The binder covered a mostly helical surface on a Fido domain-containing protein from the Microgenomates group. Exposed hydrophobic and aromatic side chains ran across this surface, interspersed with glutamines, lysines and arginines.

Target sequence: MKYLTVDEVVAMHSGVIKQFGGLPGIHSFDLLYSAIERPKATFGGDDLYETIFDKAAALIHSLILNHPFVDGNKRTAFVSLARFLYINKVKFMANQREIVSYFLNIEQKKPTIRLIASWINKHCQ

The starting design, a 78-residue minibinder: MKITIEEAFEEFKEFLKENPEFVGEISEEKLDSAAEFYVELFKKEIEEEGMTKEEARKQIAIFLANYLVIYFLMEKLK

This is the structural model for those sequences.
Amino acid sequence: MKYLTVDEVVAMHSGVIKQFGGLPGIHSFDLLYSAIERPKATFGGDDLYETIFDKAAALIHSLILNHPFVDGNKRTAFVSLARFLYINKVKFMANQREIVSYFLNIEQKKPTIRLIASWINKHCQ
Amino acid sequence: MKITIEEAFEEFKEFLKENPEFVGEISEEKLDSAAEFYVELFKKEIEEEGMTKEEARKQIAIFLANYLVIYFLMEKLK
């Protein structure tokens, strides 16, 4: 299992802000570090997030809902999701409208990590 | 057969010019910025793992699909 580093996610965020605009900056480094490390979390020696889909869901749940960046948290979460799945050789195939609708839904409805993982799994090959 | 960072940057720009339907009209400044974002995102694959021109073009198509998603997320947030 390959994981994203904090430096990689910061670089992706910087690119998102540069390309699409918004305010730069990290609101809370502790929340950012926690979000990036969450997929590796264990309980009693076992992974808390077992599948790649569980891990990806934990990552984007934290990025979207905990707001570690000043701006661009949803956009960074999407790029991070796409990158995380890619480096682990998982093909993510959802149409753009479905992705936008679901990411907005995450912030509004605050679904569980399990529900997010199910949605990611449904769109992966 | 493997491309460099500079070749991937130019390949991205060439692909976008050949396929304007992905992002519509794009300024030269934004084209360079998007190419920089692309090569930074896949730097490990290009430099460390190696990437052919064909692999890069397939990956660029995936990146451009995600680019539109990021664009729509920005619009909905504003």
């Amino acid at each position: 299992m390959k994981y994203l580093t904090v430096d990689e996610v910061v670089a992706m965020h910087s690119g998102v802000i540069k390309q699409f605009g918004g305010l730069p900056g990290i609101h809370s480094f502790d929340l950012l570090y926690s979000a990036i490390e969450r997929p590796k979390a264990t309980f009693g020696g076992d992974d808390l997030y077992e599948t790649i889909f569980d891990k990806a869901a934990a990552l984007i749940h934290s990025l979207i809902l905990n707001h570690p960046f000043v701006d661009g948290n949803k956009r960074t979460a999407f790029v991070s999701l796409a990158r995380f799945l890619y480096i682990n050789k998982v093909k993510f195939m959802a149409n753009q409208r479905e992705i936008v609708s679901y990411f907005l839904n995450i912030e509004q409805k605050k679904p569980t990590i399990r529900l997010i993982a199910s949605w990611i799994n449904k769109h992966c090959q | 057969m493997k491309i460099t960072i500079e070749e991937a940057f130019e390949e991205f720009k060439e692909f976008l010019k050949e396929n304007p339907e992905f992002v519509g009209e794009i300024s030269e400044e934004k084209l360079d910025s998007a190419a920089e974002f692309y090569v930074e995102l896949f730097k490990k694959e290009i430099e460390e793992e190696g990437m052919t021109k064909e692999e890069a073009r397939k990956q660029i198509a995936i990146f451009l699909a995600n680019y539109l998603v990021i664009y729509f997320l920005m619009e909905k947030l504003k």

The binder's second helix lay against target M12, K18, Q19, R83 and Y86, while its third helix and tail reached across target F20, R75, F78 and V100. Every structure and binding outcome here was predicted by computation, and none was measured. All edits were to the binder, and each trial was compared with the running best.

## Trial 1: positions 65 and 76

A65H+K76E gave a much better predicted binder and became the running best. In the third helix, A65 had only grazed target Q96, whereas the larger histidine packed against target M93 and Q96 and hydrogen-bonded to Q96 through its backbone. In the tail, E76 kept the lysine's contact with target L104 and added V100. Broader packing may explain the gain, though neither edit was tested alone.

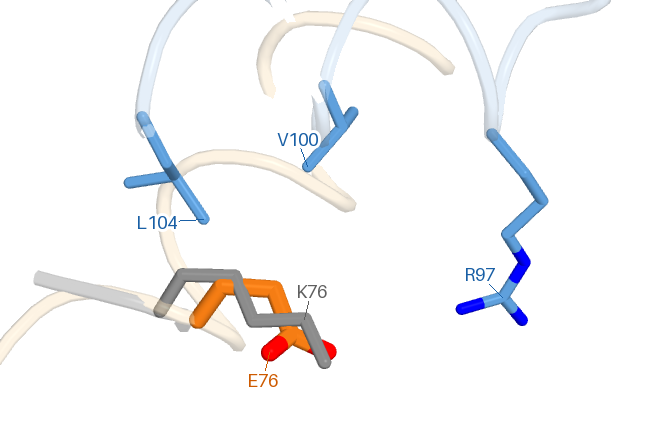
K76E beside target R97, V100 and L104, with the old side chain gray, the new one orange and target residues blue. These views use one predicted model apiece and draw its polar contacts as dashes; the text follows the consensus of the predictions, so the two can differ.

## Trial 2: positions 30 and 74

K30E+M74K was expected to reduce affinity and was dropped. Position 30, in the second helix, lost its faint contact with target Q19. K74 packed against target F20 and R75 as the methionine had, and added a hydrogen bond to the F20 backbone. Binder F72 left target Q96, but the contacts offered no clear cause.

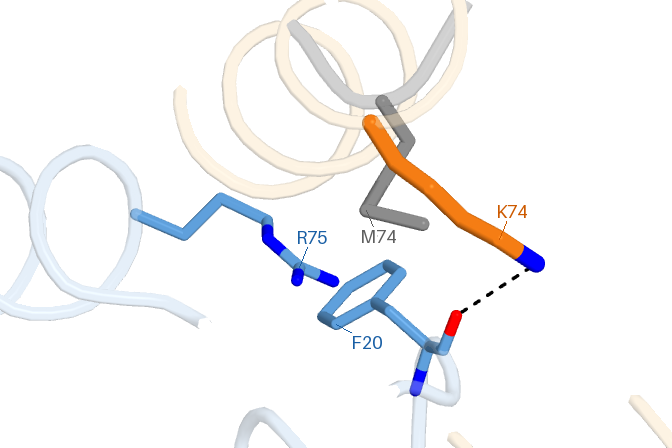
M74K with target F20 and R75.

## Trial 3: positions 33, 38 and 73

S33L+Y38M+L73N made a far poorer predicted binder and was discarded. The complex could not be modelled reliably. Beforehand, S33 had hydrogen-bonded to target Q19, L73 had packed against target K74, R75, V100 and L104, and Y38 had made no lasting contact. Any of the edits, or their combination, could have been responsible.

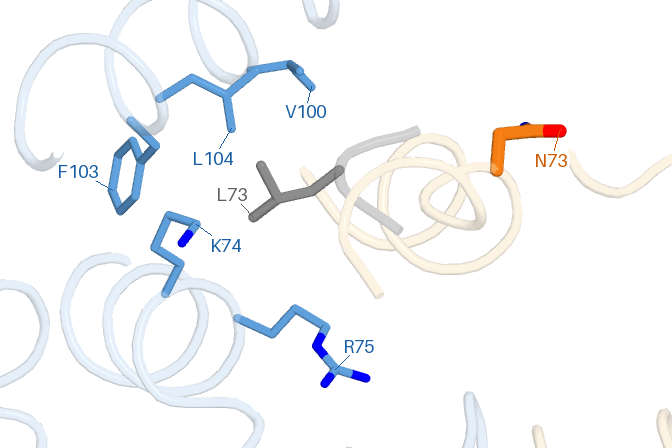
L73N laid onto the earlier design's pose, near target K74, R75, V100, F103 and L104.

## Trial 4: positions 34 and 76

With A34L+E76Q, predicted affinity fell sharply, and the running best stood. L34 packed against target Q19 in place of the alanine's backbone hydrogen bond, and binder Y67 lost its hold on that glutamine. Q76 gave up target V100 and L104. The bulkier leucine may have crowded the Q19 site, although the loss at the tail could matter as much.

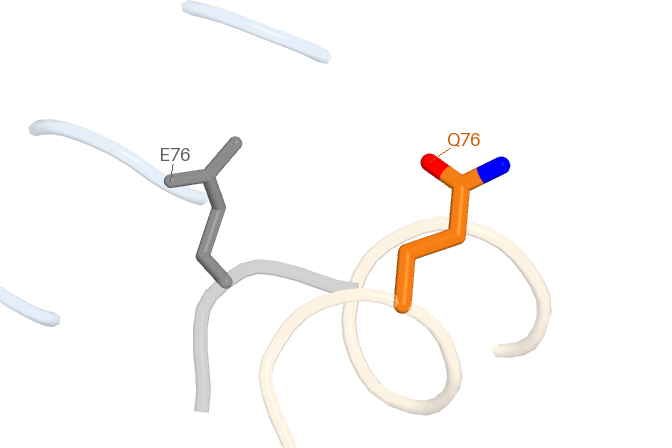
E76Q with the old binder laid onto the new pose and no target residue close enough to draw.

## Trial 5: positions 42, 45 and 73

F42Y+E45R+L73I was set aside as a much poorer predicted binder. F42 and E45 had both packed against target Y86, and E45 had formed a salt bridge with target R83. Neither replacement held a contact, and an arginine facing R83 would plausibly be repelled. The binder shifted, moving I73 onto target F78, Q96, I99 and V100 and breaking the salt bridge from binder E36 to target K18.

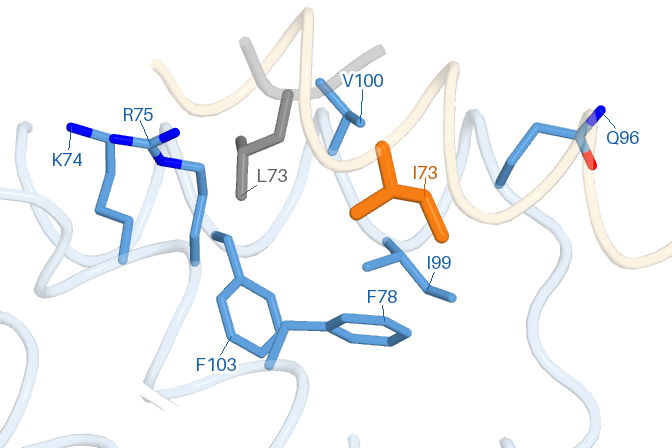
L73I among target K74, R75, F78, Q96, I99, V100 and F103.

## Trial 6: positions 37 and 70

F37I+I70G was expected to reduce affinity greatly and was not kept. No dependable pose emerged. F37 had lain against target G15 and Q19, where glycine leaves room for a flat ring. I70 had occupied the patch formed by target F20, R75, F78 and V79. A glycine there probably left a cavity and may have weakened the third helix.

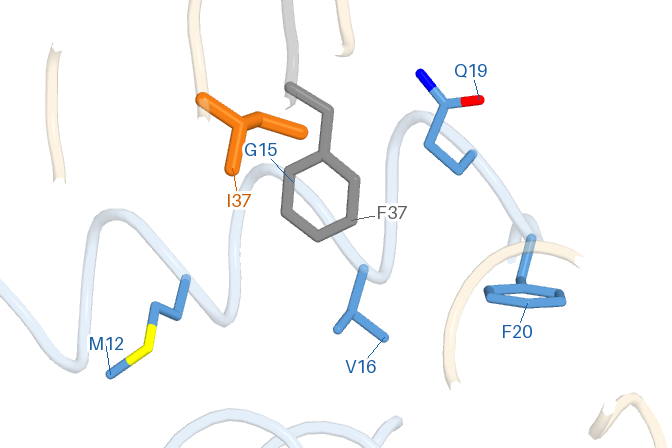
F37I near target M12, G15, V16, Q19 and F20.

## Trial 7: positions 70, 73 and 74

I70L+L73N+M74K was expected to enhance affinity, and all three edits were carried forward. L70 held target F20, R75 and F78 but released V79. N73 touched only target V100, and K74 only target F20. Elsewhere, binder I62 gained target M93 and binder Y71 gained target F20, while H65 lost target Q96.

The edited residues thus touched less than before, so their contacts do not explain the gain. L73N and M74K had each appeared in a losing trial, which shows how little a combined result says about a single edit.

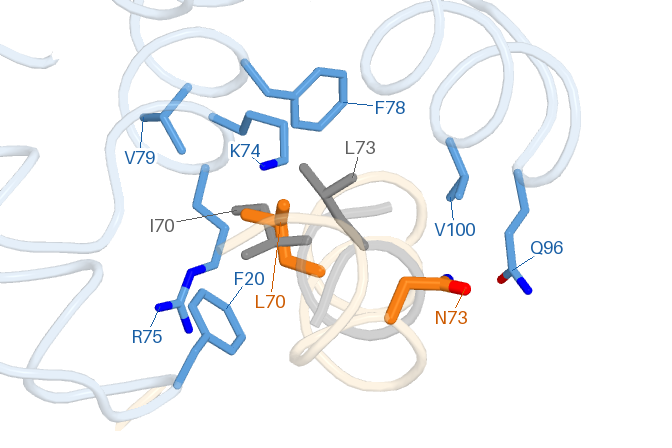
I70L and L73N with target F20, K74, R75, F78, V79, Q96 and V100.

## Trial 8: positions 22 and 33

A better predicted binder came from F22K+S33L, which became the running best. Loop position 22 made no stable contact with the target as either residue. L33 lost the serine's side-chain hydrogen bond to target Q19 but kept the backbone one. Leucine favors a helix more than serine does and may have steadied this segment, though that is an inference, and S33L had also been part of the poorer design in trial 3.

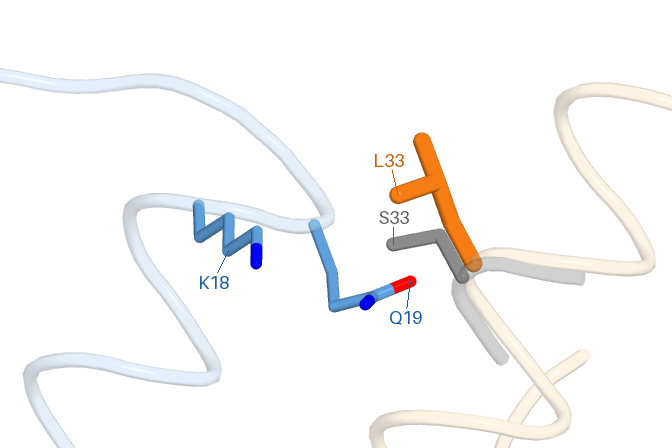
S33L beside target K18 and Q19.

## Trial 9: positions 33, 65 and 73

L33E+H65S+N73L lowered predicted affinity steeply and was rejected. E33 only brushed target K18 and Q19. S65 traded packing on target M93 and a hydrogen bond to the target's A94 backbone for a bond to Q96, and binder I62 also left M93. L73 packed on target R75 and V100, where the asparagine had met Q96 and V100. Uncovering the hydrophobic M93 was one plausible cost.

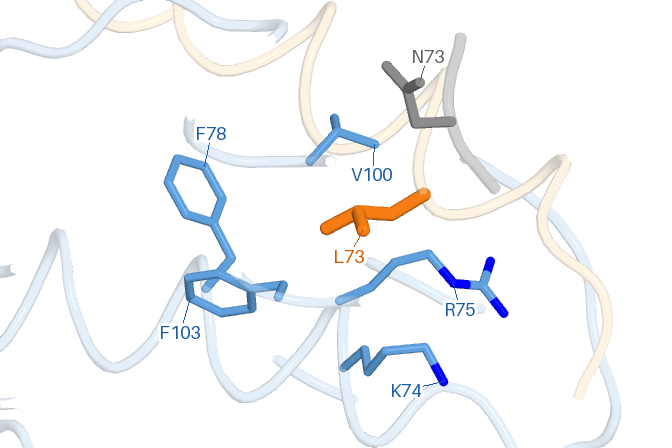
N73L with the old binder laid onto the new pose, near target K74, R75, F78, V100 and F103.

## Trial 10: positions 70 and 72

L70M+F72L left predicted affinity about the same, so the running best stayed. M70 kept target F20, R75 and F78 and reached V79, which binder L41 released. Position 72 only skimmed target Q96 as either residue. The patch around position 70 seemed to accept hydrophobic side chains of differing shape.

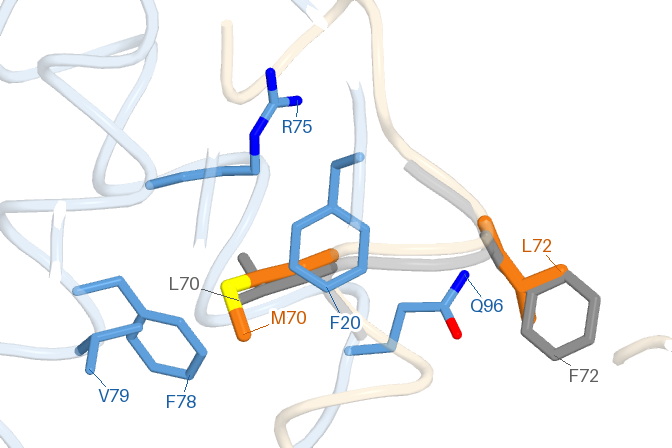
L70M and F72L with target F20, R75, F78, V79 and Q96.

## Trial 11: positions 34 and 59

A34E+Q59E produced a far poorer predicted binder and went no further. Its placement on the target was uncertain. A34 had sat just within reach of target Q19, and Q59 had packed against and hydrogen-bonded to target Y86. Glutamate may have been too bulky at position 34, as leucine may have been, while at position 59 it replaced a neutral amide with a charge.

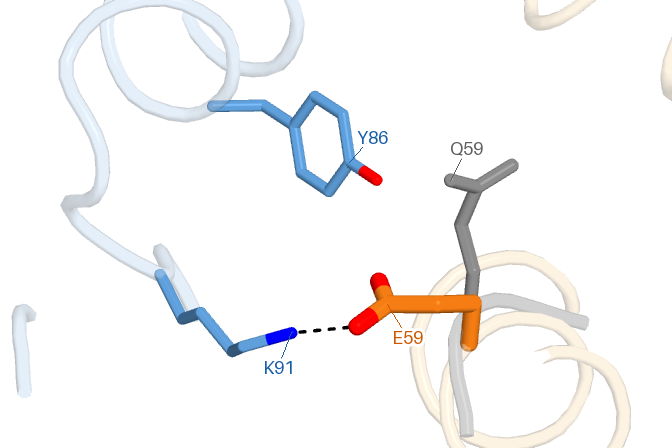
Q59E near target Y86 and K91.

## Trial 12: positions 37, 66 and 73

Affinity was expected to drop greatly with F37S+N66V+N73V, and the edits were abandoned. The prediction found no convincing pose. The edits removed the ring against target G15 and Q19 and replaced the asparagines that packed on target F78 (N66) and on Q96 and V100 (N73). Both trials that replaced F37 had lost the pose, suggesting that its ring mattered, although neither isolated it.

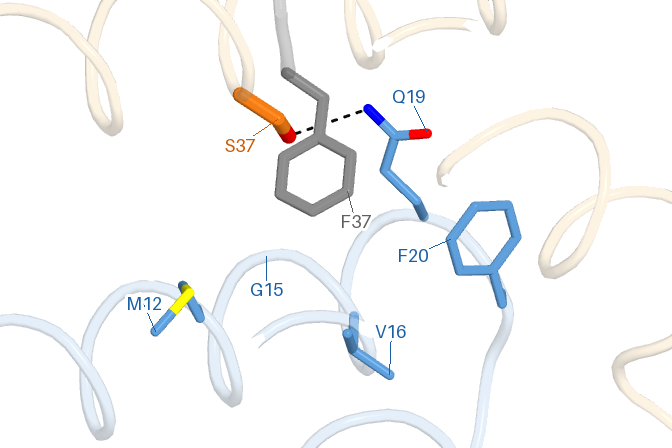
F37S near target M12, G15, V16, Q19 and F20.

## Trial 13: positions 30, 62 and 70

K30R+I62M+L70E was a much poorer predicted binder and was not adopted. It too lacked a trustworthy pose. K30 had hydrogen-bonded to the backbone of target Q19, and I62 had packed against target K91 and M93. L70E looked the harshest edit, since burying a carboxylate between target F20 and F78 would be costly even with R75 nearby.

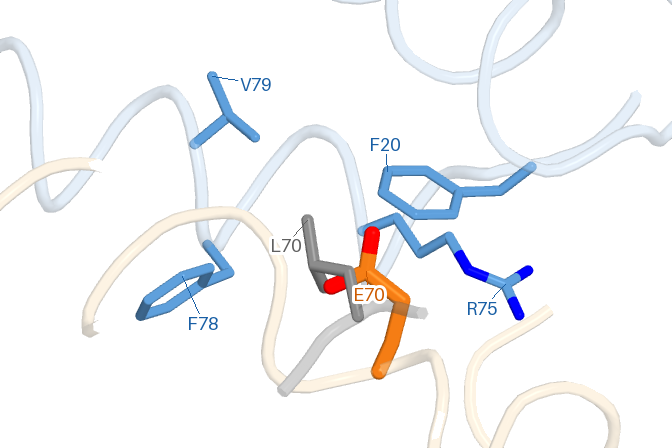
L70E among target F20, R75, F78 and V79.

## Trial 14: positions 42 and 77

F42A+L77E was expected to reduce affinity severely, leaving the running best in place. No reliable complex was obtained. Alanine was probably too short to replace the F42 ring against target Y86. L77 had anchored the tail through backbone hydrogen bonds to target R75 and packing on V100, a nonpolar contact to which glutamate is less suited.

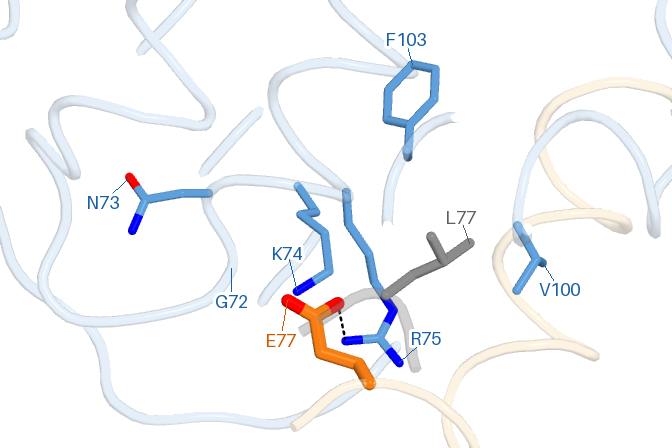
L77E near target G72, N73, K74, R75, V100 and F103.

## Trial 15: positions 30, 42 and 76

The design carrying K30F+F42L+E76K was a far poorer predicted binder and was dropped. F30 could not make the lysine's hydrogen bond to the backbone of target Q19. L42 still packed on target Y86, and K76 on target V100, so the contacts changed little for so large a loss. The result was consistent with trials 1 and 4, where the better design also had glutamate at position 76.

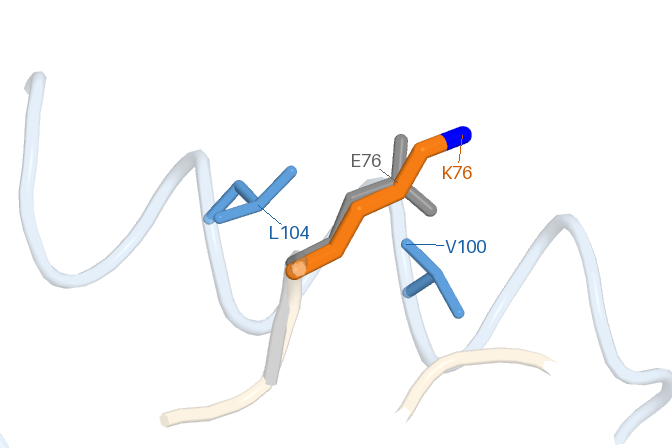
E76K beside target V100 and L104.

## Trial 16: positions 33 and 65

L33E+H65S was expected to reduce affinity substantially and was discarded. E33 kept the backbone hydrogen bond to target Q19, but S65 lost target M93 and A94 and gained nothing. Binder I62 again left M93. This pair therefore did harm without the N73L of trial 9, and the contacts pointed toward the smaller side chain at position 65, though L33E could have contributed.

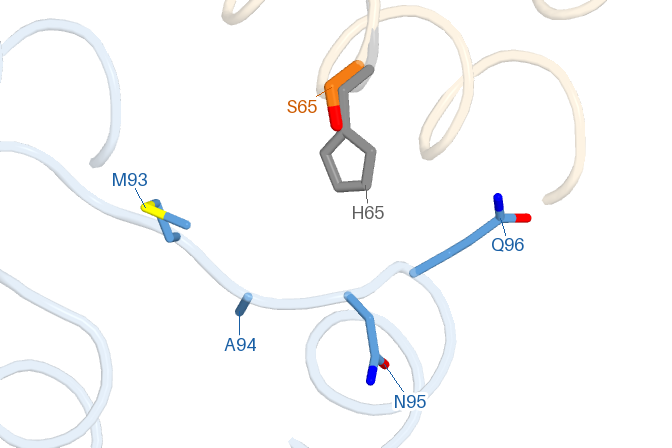
H65S near target M93, A94, N95 and Q96.

## Trial 17: positions 67, 77 and 78

Y67H+L77I+K78Y yielded a much poorer predicted binder and was not retained. H67 packed on target F78, giving up the tyrosine's hydrogen bond to target Q19 and its packing on Q19 and F20. I77 touched target K74, V100 and L104 but lost the backbone bonds to R75, and Y78 lost the backbone bond to target K74. New hydrogen bonds from binder N66 to the target backbone at F92 and A94 apparently did not compensate.

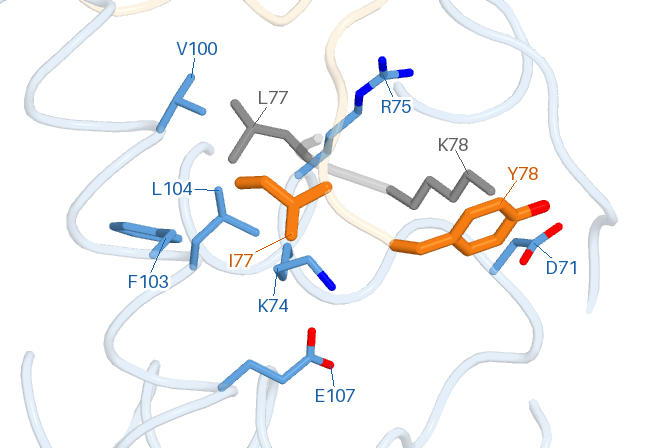
L77I and K78Y with target D71, K74, R75, V100, F103, L104 and E107.

## What the target wants from a binder

The best design was that of trial 8, carrying F22K+S33L+A65H+I70L+L73N+M74K+K76E. It was a far better predicted binder than the start, with a confidently modelled interface.

Final sequence: MKITIEEAFEEFKEFLKENPEKVGEISEEKLDLAAEFYVELFKKEIEEEGMTKEEARKQIAIFLHNYLVLYFNKEELK

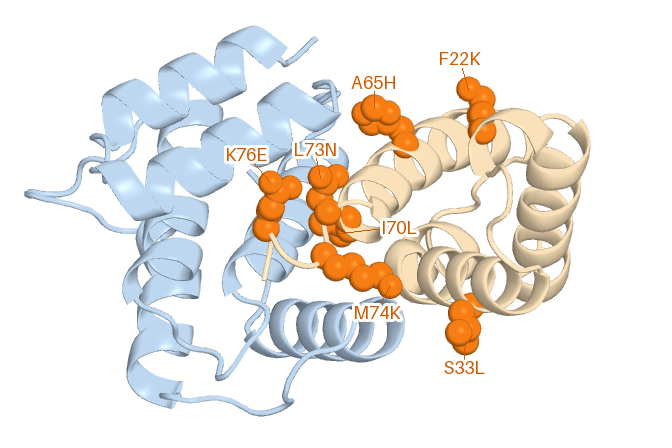
The final complex, with the target pale blue, the binder pale orange and side chains that differ from the start as orange spheres.

Because edits always came in groups, the preferences at single positions remain inferences. Along the binder's second helix, the predictions favored lysine at 30 and leucine at 33 beside target Q19, a small residue at 34, and phenylalanines at 37 and 42 against target G15 and Y86. Acidic E36 and E45 paired with target K18 and R83.

In the third helix, they favored glutamine at 59 against target Y86, isoleucine at 62 and histidine at 65 over target M93, and tyrosine at 67 against target Q19 and F20. Position 70 suited a sizeable hydrophobic side chain, such as leucine or methionine, between target F20, R75 and F78. In the tail, they favored glutamate at 76 and leucine at 77 on target V100, with the backbone bonded to target K74 and R75. Positions 73 and 74 accepted polar residues when changed together with I70L.

The predictions disfavored designs that removed the aromatic rings, shrank position 65, put glycine or a charge at 70, reversed the charge facing target R83, or broke the tail's backbone hydrogen bonds.